User: The target is osteoclast-stimulating factor 1 from Gallus gallus.

Target sequence: MSKPPPKPAKPGQVKVFRALYTFEPRTPDELYFEEGDIIYISDMSDTNWWKGTCKGRTGLIPSNYVAEQAESIDNPLHEAAKRGNLSWLRECLDNQVGVNGLDKAGNTALYWACHGGHKDIVDVLFTQANLELNQQNKLGDTALHAAAWKGYADIVEMLLAKGARTDLKNNEKKLALDMATNAACASLLKKKQTAGTARTFK

Starting minibinder: SRRARLQKKLKNQQARYQRKVEDLSFAFDDLEQLQRQLKIPIDSGDDSDDNKKKQAKLKQEIADQLIKIVQLKIQIVEEIIKVIQVKIKIAQ

Backbone model:
Amino acid sequence: MSKPPPKPAKPGQVKVFRALYTFEPRTPDELYFEEGDIIYISDMSDTNWWKGTCKGRTGLIPSNYVAEQAESIDNPLHEAAKRGNLSWLRECLDNQVGVNGLDKAGNTALYWACHGGHKDIVDVLFTQANLELNQQNKLGDTALHAAAWKGYADIVEMLLAKGARTDLKNNEKKLALDMATNAACASLLKKKQTAGTARTFK
Amino acid sequence: SRRARLQKKLKNQQARYQRKVEDLSFAFDDLEQLQRQLKIPIDSGDDSDDNKKKQAKLKQEIADQLIKIVQLKIQIVEEIIKVIQVKIKIAQ
């Protein structure tokens, strides 16, 4: 059974796909890509030919290929963050994948990087000027809650230095401090709370 | 050479196995978040039928996630079998 074609991208929004089959261009304007390659589609304004980027090359892709022979990736930045895949994370950001997108559970990529203990992913996300530090998911958890709960004291320290709020309660009425699973995380969070500062310091 | 090709096949098959193991771990993380959502007291008050529908939908999502976990476990066993099959070919 064929599946319905993906919805056209709005101007300025990127749609991301994984190629299921190698595509051989017939003209120089068409984009070559191999099975498994990640395709970033930036312009769906034409009904038959969409503009996309793969491995840094830009070209045209038939819309019916995308509908029939590619798999949509709804949250590519989240997948990269979750797996600790730094090269894919950088690629997503280079291709204008939004840094603050929410998955079905309301999580950002930052949340998953902190949940997984991926310090290198957190470092790269911190280079993004519009990064939202304090997004609460459907449980009311922030990235700081996740880092505290998972016991990653180095990431707790990074988030606090970036200015993450320590006063947000999740839906269980718990602060990140209340979620801390080890003494190092608890100590860092207690110190910040008793200092009474909410100011961001670099 | 045949041996070099089989050893590359083994390495690729082991990588596929490892990715499936990671997928299972992520599926358990997703289950945990669904279970936590079910435990949060329902903030009631003016639409109890809507809250009952939300809980029923959440329980269905948990059931679907459990099925996904079983499917992943089966796929992991399939990947282990493929690893063993390549190892047998190398030994021959």

Expert: Every structure and effect on binding here is a prediction model's presumably reasonable guess, and none is measured.

User: What happens on mutating the binder's glutamine 33 to isoleucine?

Expert: By the model, this variant is about as likely to bind as its parent, the best design so far, so the parent stays. Gln33, on the binder's first helix, hydrogen-bonds to the target's Tyr111 and rests against Leu139. Isoleucine gives up that bond but touches both Trp112 and Leu139, which may be an even trade.

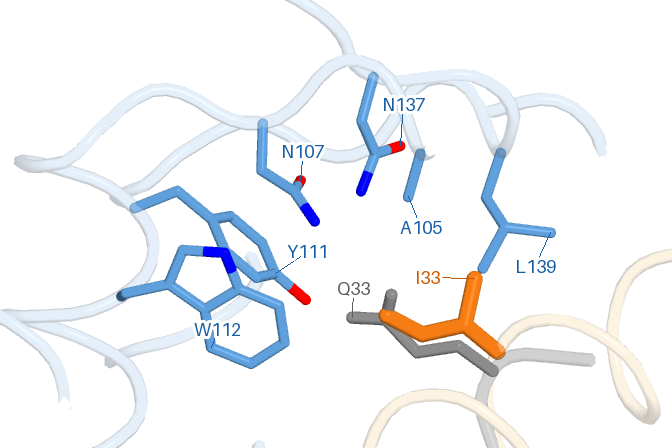
Glutamine 33 to isoleucine, with the old side chain gray, the new one orange, and target residues including Tyr111, Trp112 and Leu139 blue. Each close-up shows one of several predicted models, with close polar atoms joined by dashes; the text counts only contacts that most of the models share.

User: What about glutamine 37 to asparagine?

Expert: The predicted chance of binding hardly moves, and the mutation is dropped. The shorter amide still reaches the target's Leu139. Nearby, binder Glu32 swaps its packing against the target's Trp149 for hydrogen bonds to Trp149 and His115, with no evident net benefit.

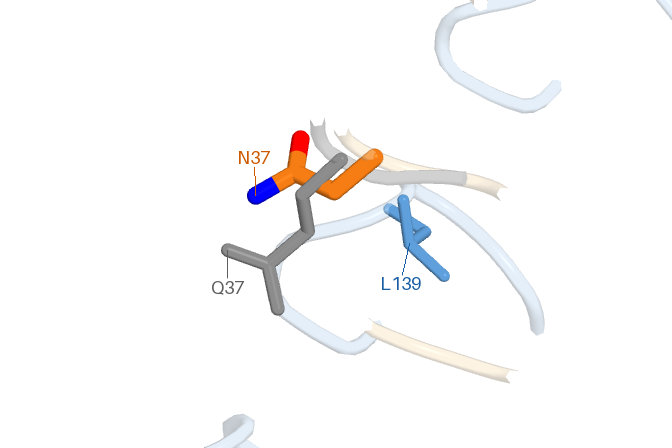
Glutamine 37 to asparagine, beside the target's Leu139.

User: And aspartate 29 to glutamine?

Expert: This one is probably less likely to bind, by the model, so Asp29 stays. Aspartate lies against the target's His115, and glutamine keeps that contact while adding a hydrogen bond to it. The contacts don't explain the apparent decline.

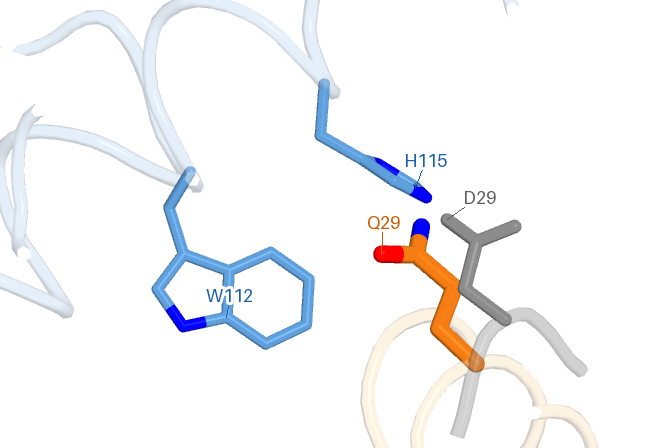
Aspartate 29 to glutamine, with the target's Trp112 and His115.

User: Suppose a variant combines glutamate 22 to aspartate, leucine 66 to lysine, valine 83 to isoleucine and lysine 87 to glutamine.

Expert: The model finds it no more or less likely to bind, and the parent stands. Glu22 forms a salt bridge with the target's Arg83, which the shorter aspartate only grazes. Binder Arg19 now leans on Arg83, perhaps compensating. The other mutations lie on the second helix and make no lasting contact with the target.

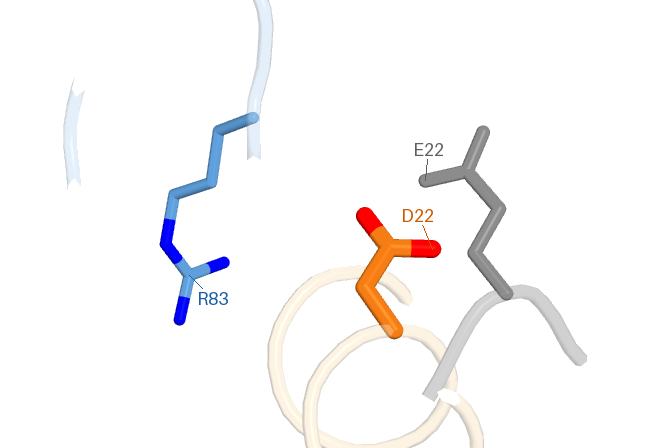
Glutamate 22 to aspartate, near the target's Arg83.

User: How about aspartate 23 to tyrosine, aspartate 29 to histidine, glutamine 33 to valine and glutamine 37 to arginine?

Expert: Binding becomes far less likely in the model, and the variant is discarded. In the parent, these positions supply a salt bridge to the target's Arg83, a hydrogen bond to Tyr111, and packing against His115 and Leu139. The variant cannot be placed reliably on the target, so its contacts are unknown and no single mutation can be blamed.

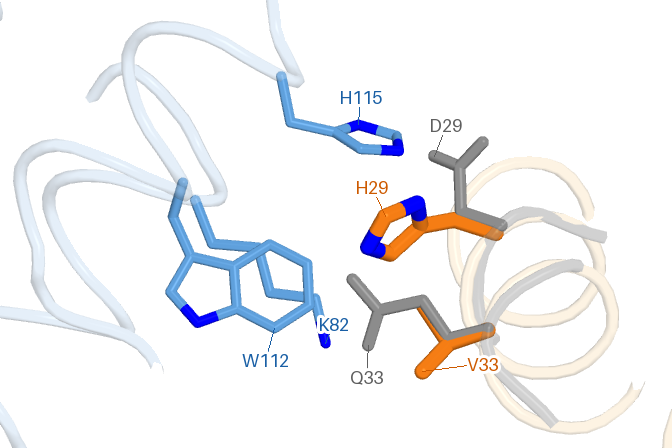
Glutamine 33 to valine and aspartate 29 to histidine, with the old binder laid onto the new pose near the target's Lys82, Trp112 and His115.

User: What comes of glutamine 37 to phenylalanine, valine 83 to isoleucine, lysine 87 to leucine and lysine 89 to glutamine?

Expert: The modelled odds of binding stay about level, so none is kept. Phe37 retains the contact with the target's Leu139 and extends to Lys138, while binder Asp30 gains a salt bridge to the target's Lys82. Neither addition shows in the outcome. The three second-helix positions stay clear of the interface.

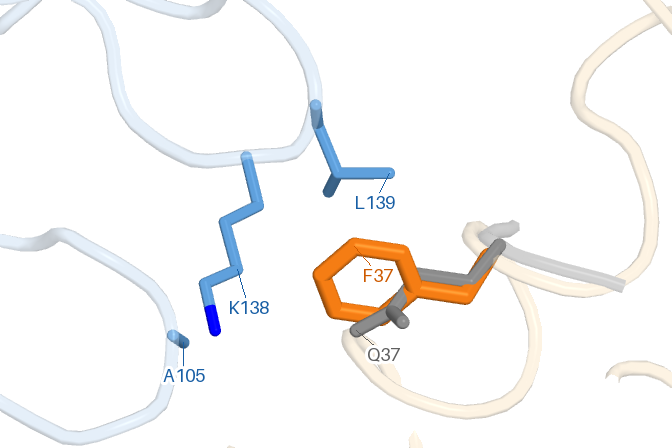
Glutamine 37 to phenylalanine, with the target's Ala105, Lys138 and Leu139.

User: What does phenylalanine 26 to glutamine do?

Expert: It makes the design less likely to bind, by the model, and Phe26 is retained. The ring lies against the target's Lys82 and Arg83, whose long side chains offer nonpolar surface beneath their charged tips. Glutamine hydrogen-bonds to Lys82 and touches Trp112 but loses Arg83. The polar contact seems a poor substitute for a ring spanning both basic residues.

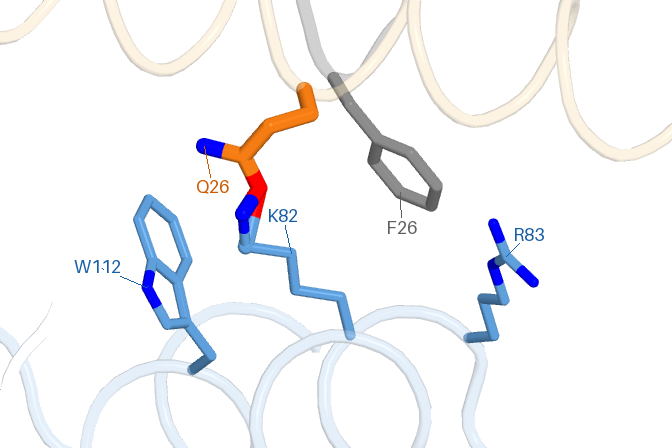
Phenylalanine 26 to glutamine, among the target's Lys82, Arg83 and Trp112.

User: And glutamine 37 to methionine together with valine 86 to leucine?

Expert: The pair is predicted to be slightly more likely to bind, and this variant becomes the parent. Where glutamine touches only the target's Leu139, the flexible, nonpolar methionine also reaches Lys138. Position 86 has no stable target contact either way. Met37 may be the contributor, but it isn't tested alone, and phenylalanine reaches the same residues in a variant that gains nothing.

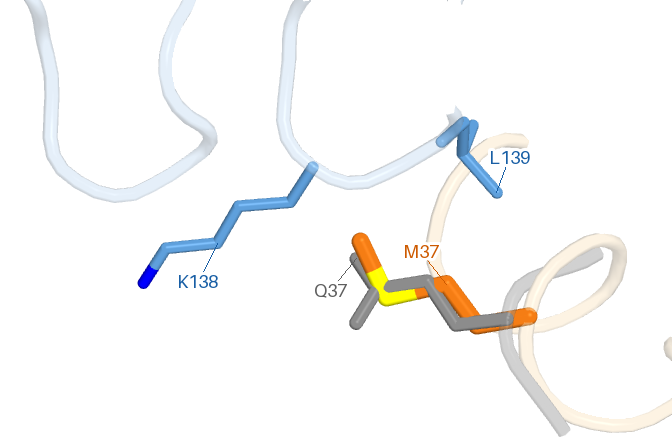
Glutamine 37 to methionine, beside the target's Lys138 and Leu139.

User: On that parent, what about glutamate 22 to aspartate, lysine 57 to glutamine, leucine 66 to lysine and lysine 89 to glutamine?

Expert: Binding looks about equally likely to the model, so the parent is unchanged. This time Asp22 preserves the salt bridge to the target's Arg83, though without glutamate's packing, suggesting that either acid can serve. The other mutations are away from the interface.

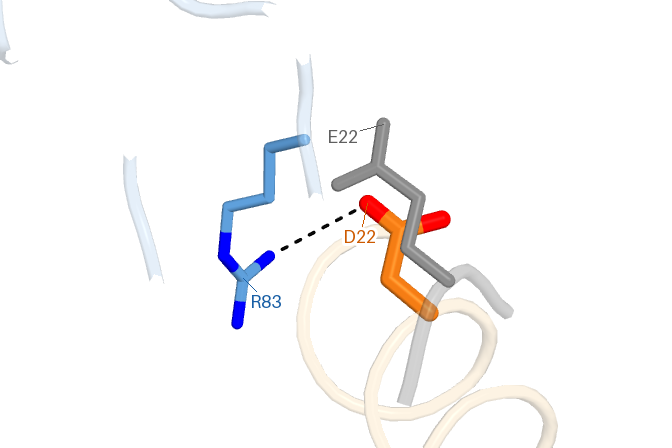
Glutamate 22 to aspartate, with the target's Arg83.

User: How does arginine 19 to tyrosine fare?

Expert: It leaves the predicted likelihood of binding much the same and isn't adopted. Arg19 touches the target's Arg18 and Arg83, with its positive charge close to that of Arg18. Tyrosine removes this repulsion, keeps the packing and hydrogen-bonds to Arg18 and Glu79. However, binder Lys8 and Arg16 lose their salt bridges to the target's Glu34 and Glu35, which may cancel the gain.

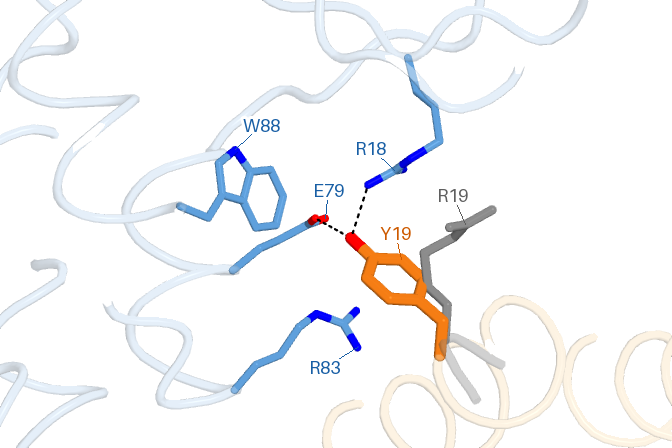
Arginine 19 to tyrosine, with the target's Arg18, Glu79, Arg83 and Trp88.

User: What about alanine 4 to glutamate, glutamine 33 to methionine, proline 41 to alanine and lysine 54 to tyrosine?

Expert: This variant is more likely to bind, by the model, and all four mutations carry forward. Only position 33 contacts the target: it exchanges hydrogen bonds to Asn107 and Tyr111 for nonpolar contact with Ala105 and Trp112, while keeping Leu139. Methionine plausibly suits that hydrophobic patch. Replacing a proline could also steady the first helix, so the credit can't be assigned.

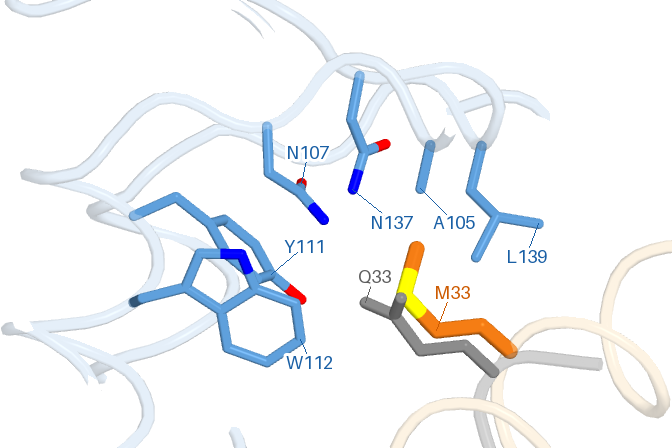
Glutamine 33 to methionine, with target residues including Ala105, Tyr111, Trp112 and Leu139.

User: And the binder's glutamine 13 to alanine, glutamine 65 to threonine, lysine 82 to valine and valine 83 to isoleucine?

Expert: The model rates binding slightly more likely, making this the new parent. None of these positions holds a contact with the target before or after. Binder Asp23 no longer sits close to the like-charged Glu79 of the target, but the contacts offer little else to explain the gain.

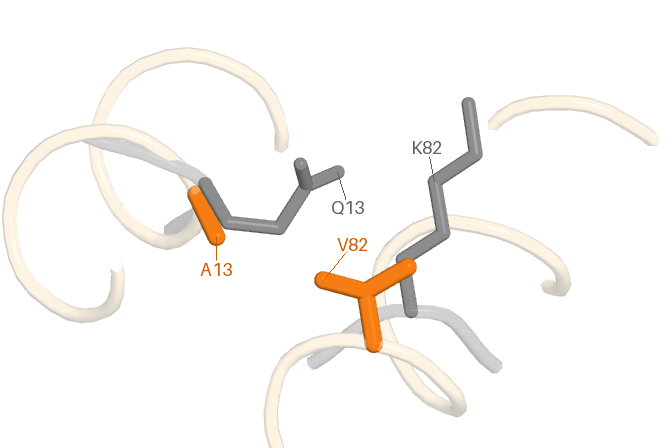
Glutamine 13 to alanine and lysine 82 to valine in the binder, with no target residue close enough to draw.

User: What follows from arginine 16 to histidine, arginine 19 to glutamate, aspartate 30 to tryptophan and glutamate 32 to phenylalanine?

Expert: The predicted chance of binding falls sharply, and the parent stays. In the parent, Arg16 pairs with the target's Glu35, Arg19 touches Arg18 and Arg83, Asp30 brushes Trp112, and Glu32 rests on Trp149. The model finds no dependable arrangement for the variant, so altered charge and added bulk remain only possible causes.

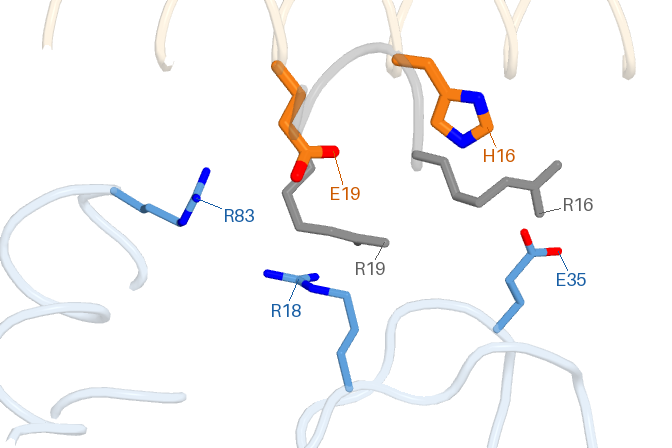
Arginine 19 to glutamate and arginine 16 to histidine, with the target's Arg18, Glu35 and Arg83.

User: What does aspartate 29 to histidine do by itself?

Expert: It makes binding slightly more likely, by the model, and joins the parent. Aspartate touches only the target's His115, whereas histidine nestles against Tyr111, Trp112 and His115 and hydrogen-bonds to Tyr111 and His115. A ring with polar atoms seems to fit this aromatic cluster better than glutamine's amide does. The same mutation appears in an earlier variant that fares very poorly, showing how a combination can hide a useful change.

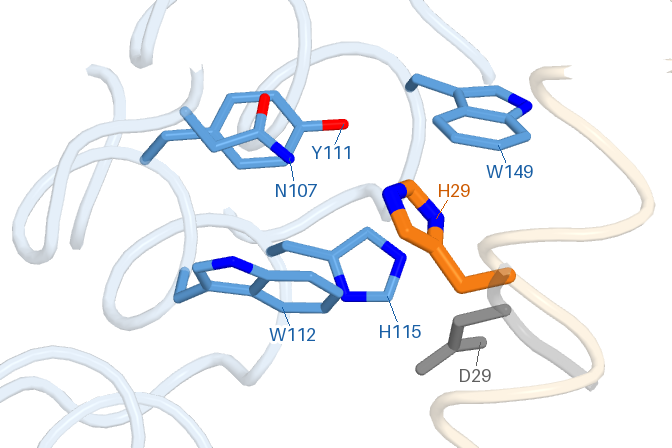
Aspartate 29 to histidine, with target residues including Tyr111, Trp112 and His115.

User: And isoleucine 40 to glutamine?

Expert: The model judges this less likely to bind, so Ile40 remains. Isoleucine sits against Asn171 and Glu172 in a target loop. Glutamine adds a hydrogen bond to Asn171 but loses Glu172, and binder His29 stops packing against the target's Tyr111. Nonpolar packing may be worth more here than the new bond, even beside polar residues.

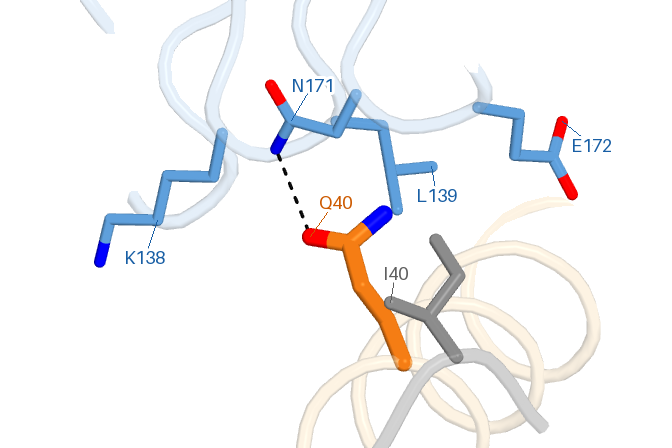
Isoleucine 40 to glutamine, with the target's Lys138, Leu139, Asn171 and Glu172.

User: How about histidine 29 to aspartate, methionine 33 to glutamine, methionine 37 to phenylalanine and tyrosine 54 to lysine?

Expert: That variant is far less likely to bind, by the model, and is set aside. Asp29 keeps only the target's His115 from the aromatic cluster. Gln33 trades the target's Ala105 for a hydrogen bond to Tyr111, Phe37 adds contact with Lys138, and position 54 stays off the interface. Losing His29 probably contributes, but its slight effect alone suggests the other mutations matter too.

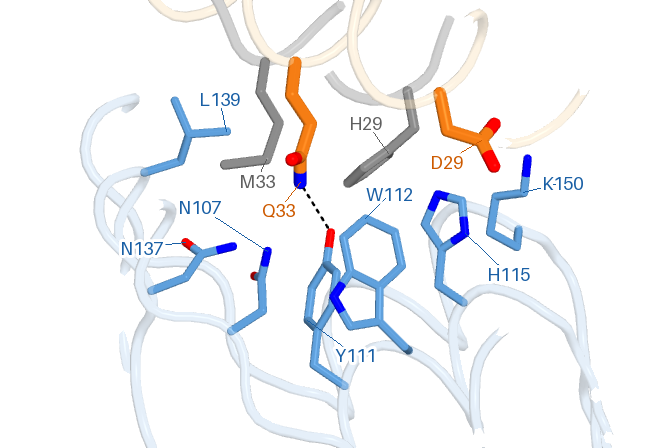
Methionine 33 to glutamine and histidine 29 to aspartate, with target residues including Tyr111, Trp112, His115 and Leu139.

User: What about lysine 8 to valine, glutamate 22 to glutamine, glutamate 32 to leucine and methionine 37 to glutamate?

Expert: Binding is predicted to be less likely, and the parent holds. Val8 loses the salt bridge to the target's Glu34, and Gln22 replaces the one to Arg83 with a hydrogen bond. Binder Arg16 also parts from the target's Glu35. Leu32 and Glu37 still touch the target's Trp149 and Leu139, respectively. The lost charge pairs, or a new charge beside Leu139, could be responsible.

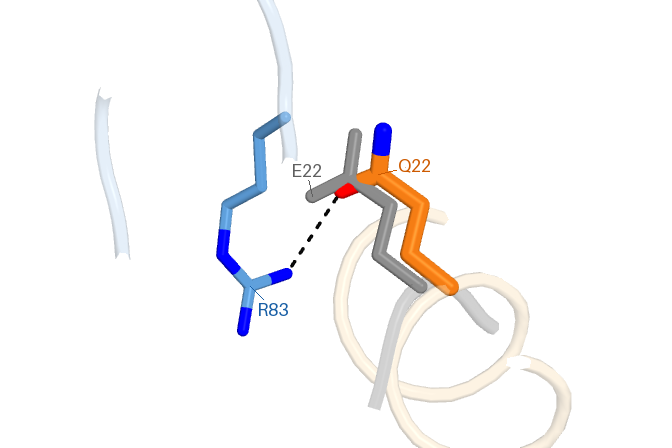
Glutamate 22 to glutamine, beside the target's Arg83.

User: And glutamate 4 to alanine, glutamate 22 to aspartate, methionine 33 to glutamine and threonine 65 to glutamine?

Expert: By the model, it is about as likely to bind as the parent, which is kept. Asp22 maintains the salt bridge to the target's Arg83, Gln33 loses Ala105 but still touches Leu139, and positions 4 and 65 lie outside the interface. Met33 therefore looks dispensable in this setting, a reason not to credit it alone for the earlier gain.

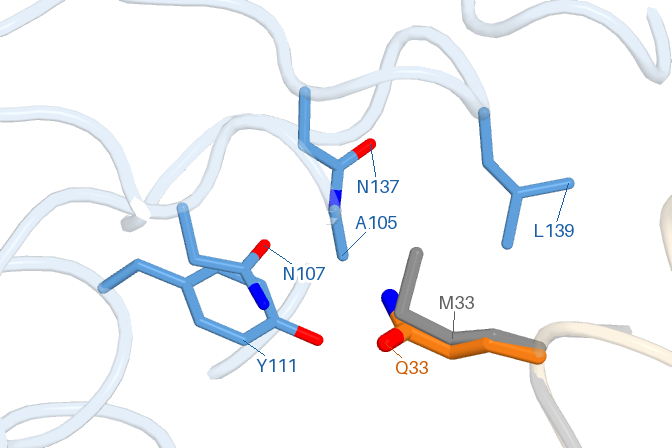
Methionine 33 to glutamine, with target residues including Ala105, Tyr111 and Leu139.

User: What does phenylalanine 26 to glutamate do?

Expert: It leaves the design far less likely to bind in the model, so Phe26 stays. Glutamate forms a salt bridge with the target's Lys82 but gives up Arg83, and binder Lys8 and Arg16 lose their salt bridges too. As with glutamine, a polar partner for Lys82 apparently can't replace the ring's broad packing.

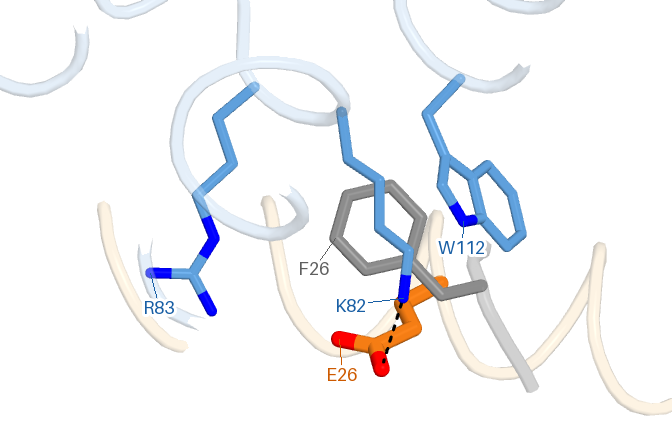
Phenylalanine 26 to glutamate, with the target's Lys82, Arg83 and Trp112.

User: Which design comes out best, and what does this target want from a binder?

Expert: The best is the parent that takes on His29, and by the model it is far more likely to bind than the starting design.

Its sequence: SRRERLQKKLKNAQARYQRKVEDLSFAFHDLEMLQRMLKIAIDSGDDSDDNKKYQAKLKQEIADTLIKIVQLKIQIVEEIIVIIQLKIKIAQ

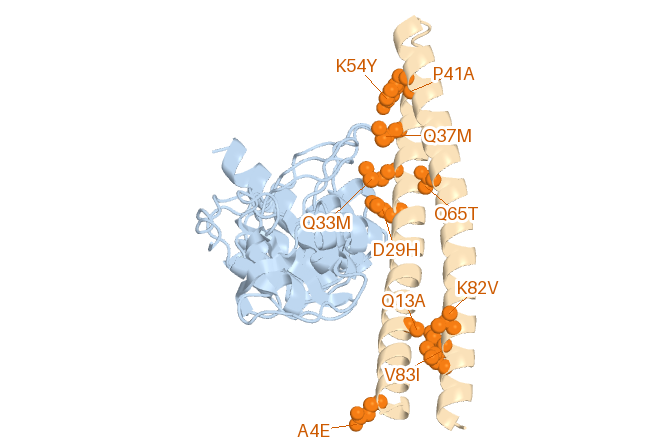
The whole final complex, with the target pale blue, the binder pale orange and the side chains that differ from the start as orange spheres.

The predictions favor an interface carried by the binder's first helix. Single mutations give the clearest support to an aromatic ring at 26 across the target's Lys82 and Arg83, a nonpolar side chain at 40 against Asn171 and Glu172, and, more modestly, histidine at 29 among Tyr111, Trp112 and His115. Methionines at 33 and 37 suit the surface around the target's Leu139, though both positions tolerate other side chains.

Around that core, the favored design pairs charges: binder Lys8 and Arg16 with the target's Glu34 and Glu35, acids at 22 and 23 with the target's Arg83, and binder Arg36, which is never varied, with the target's Asp141 and Glu172. The predictions argue against trading the packing at 26 or 40 for a hydrogen bond or salt bridge, and against replacing several charged interface residues at once.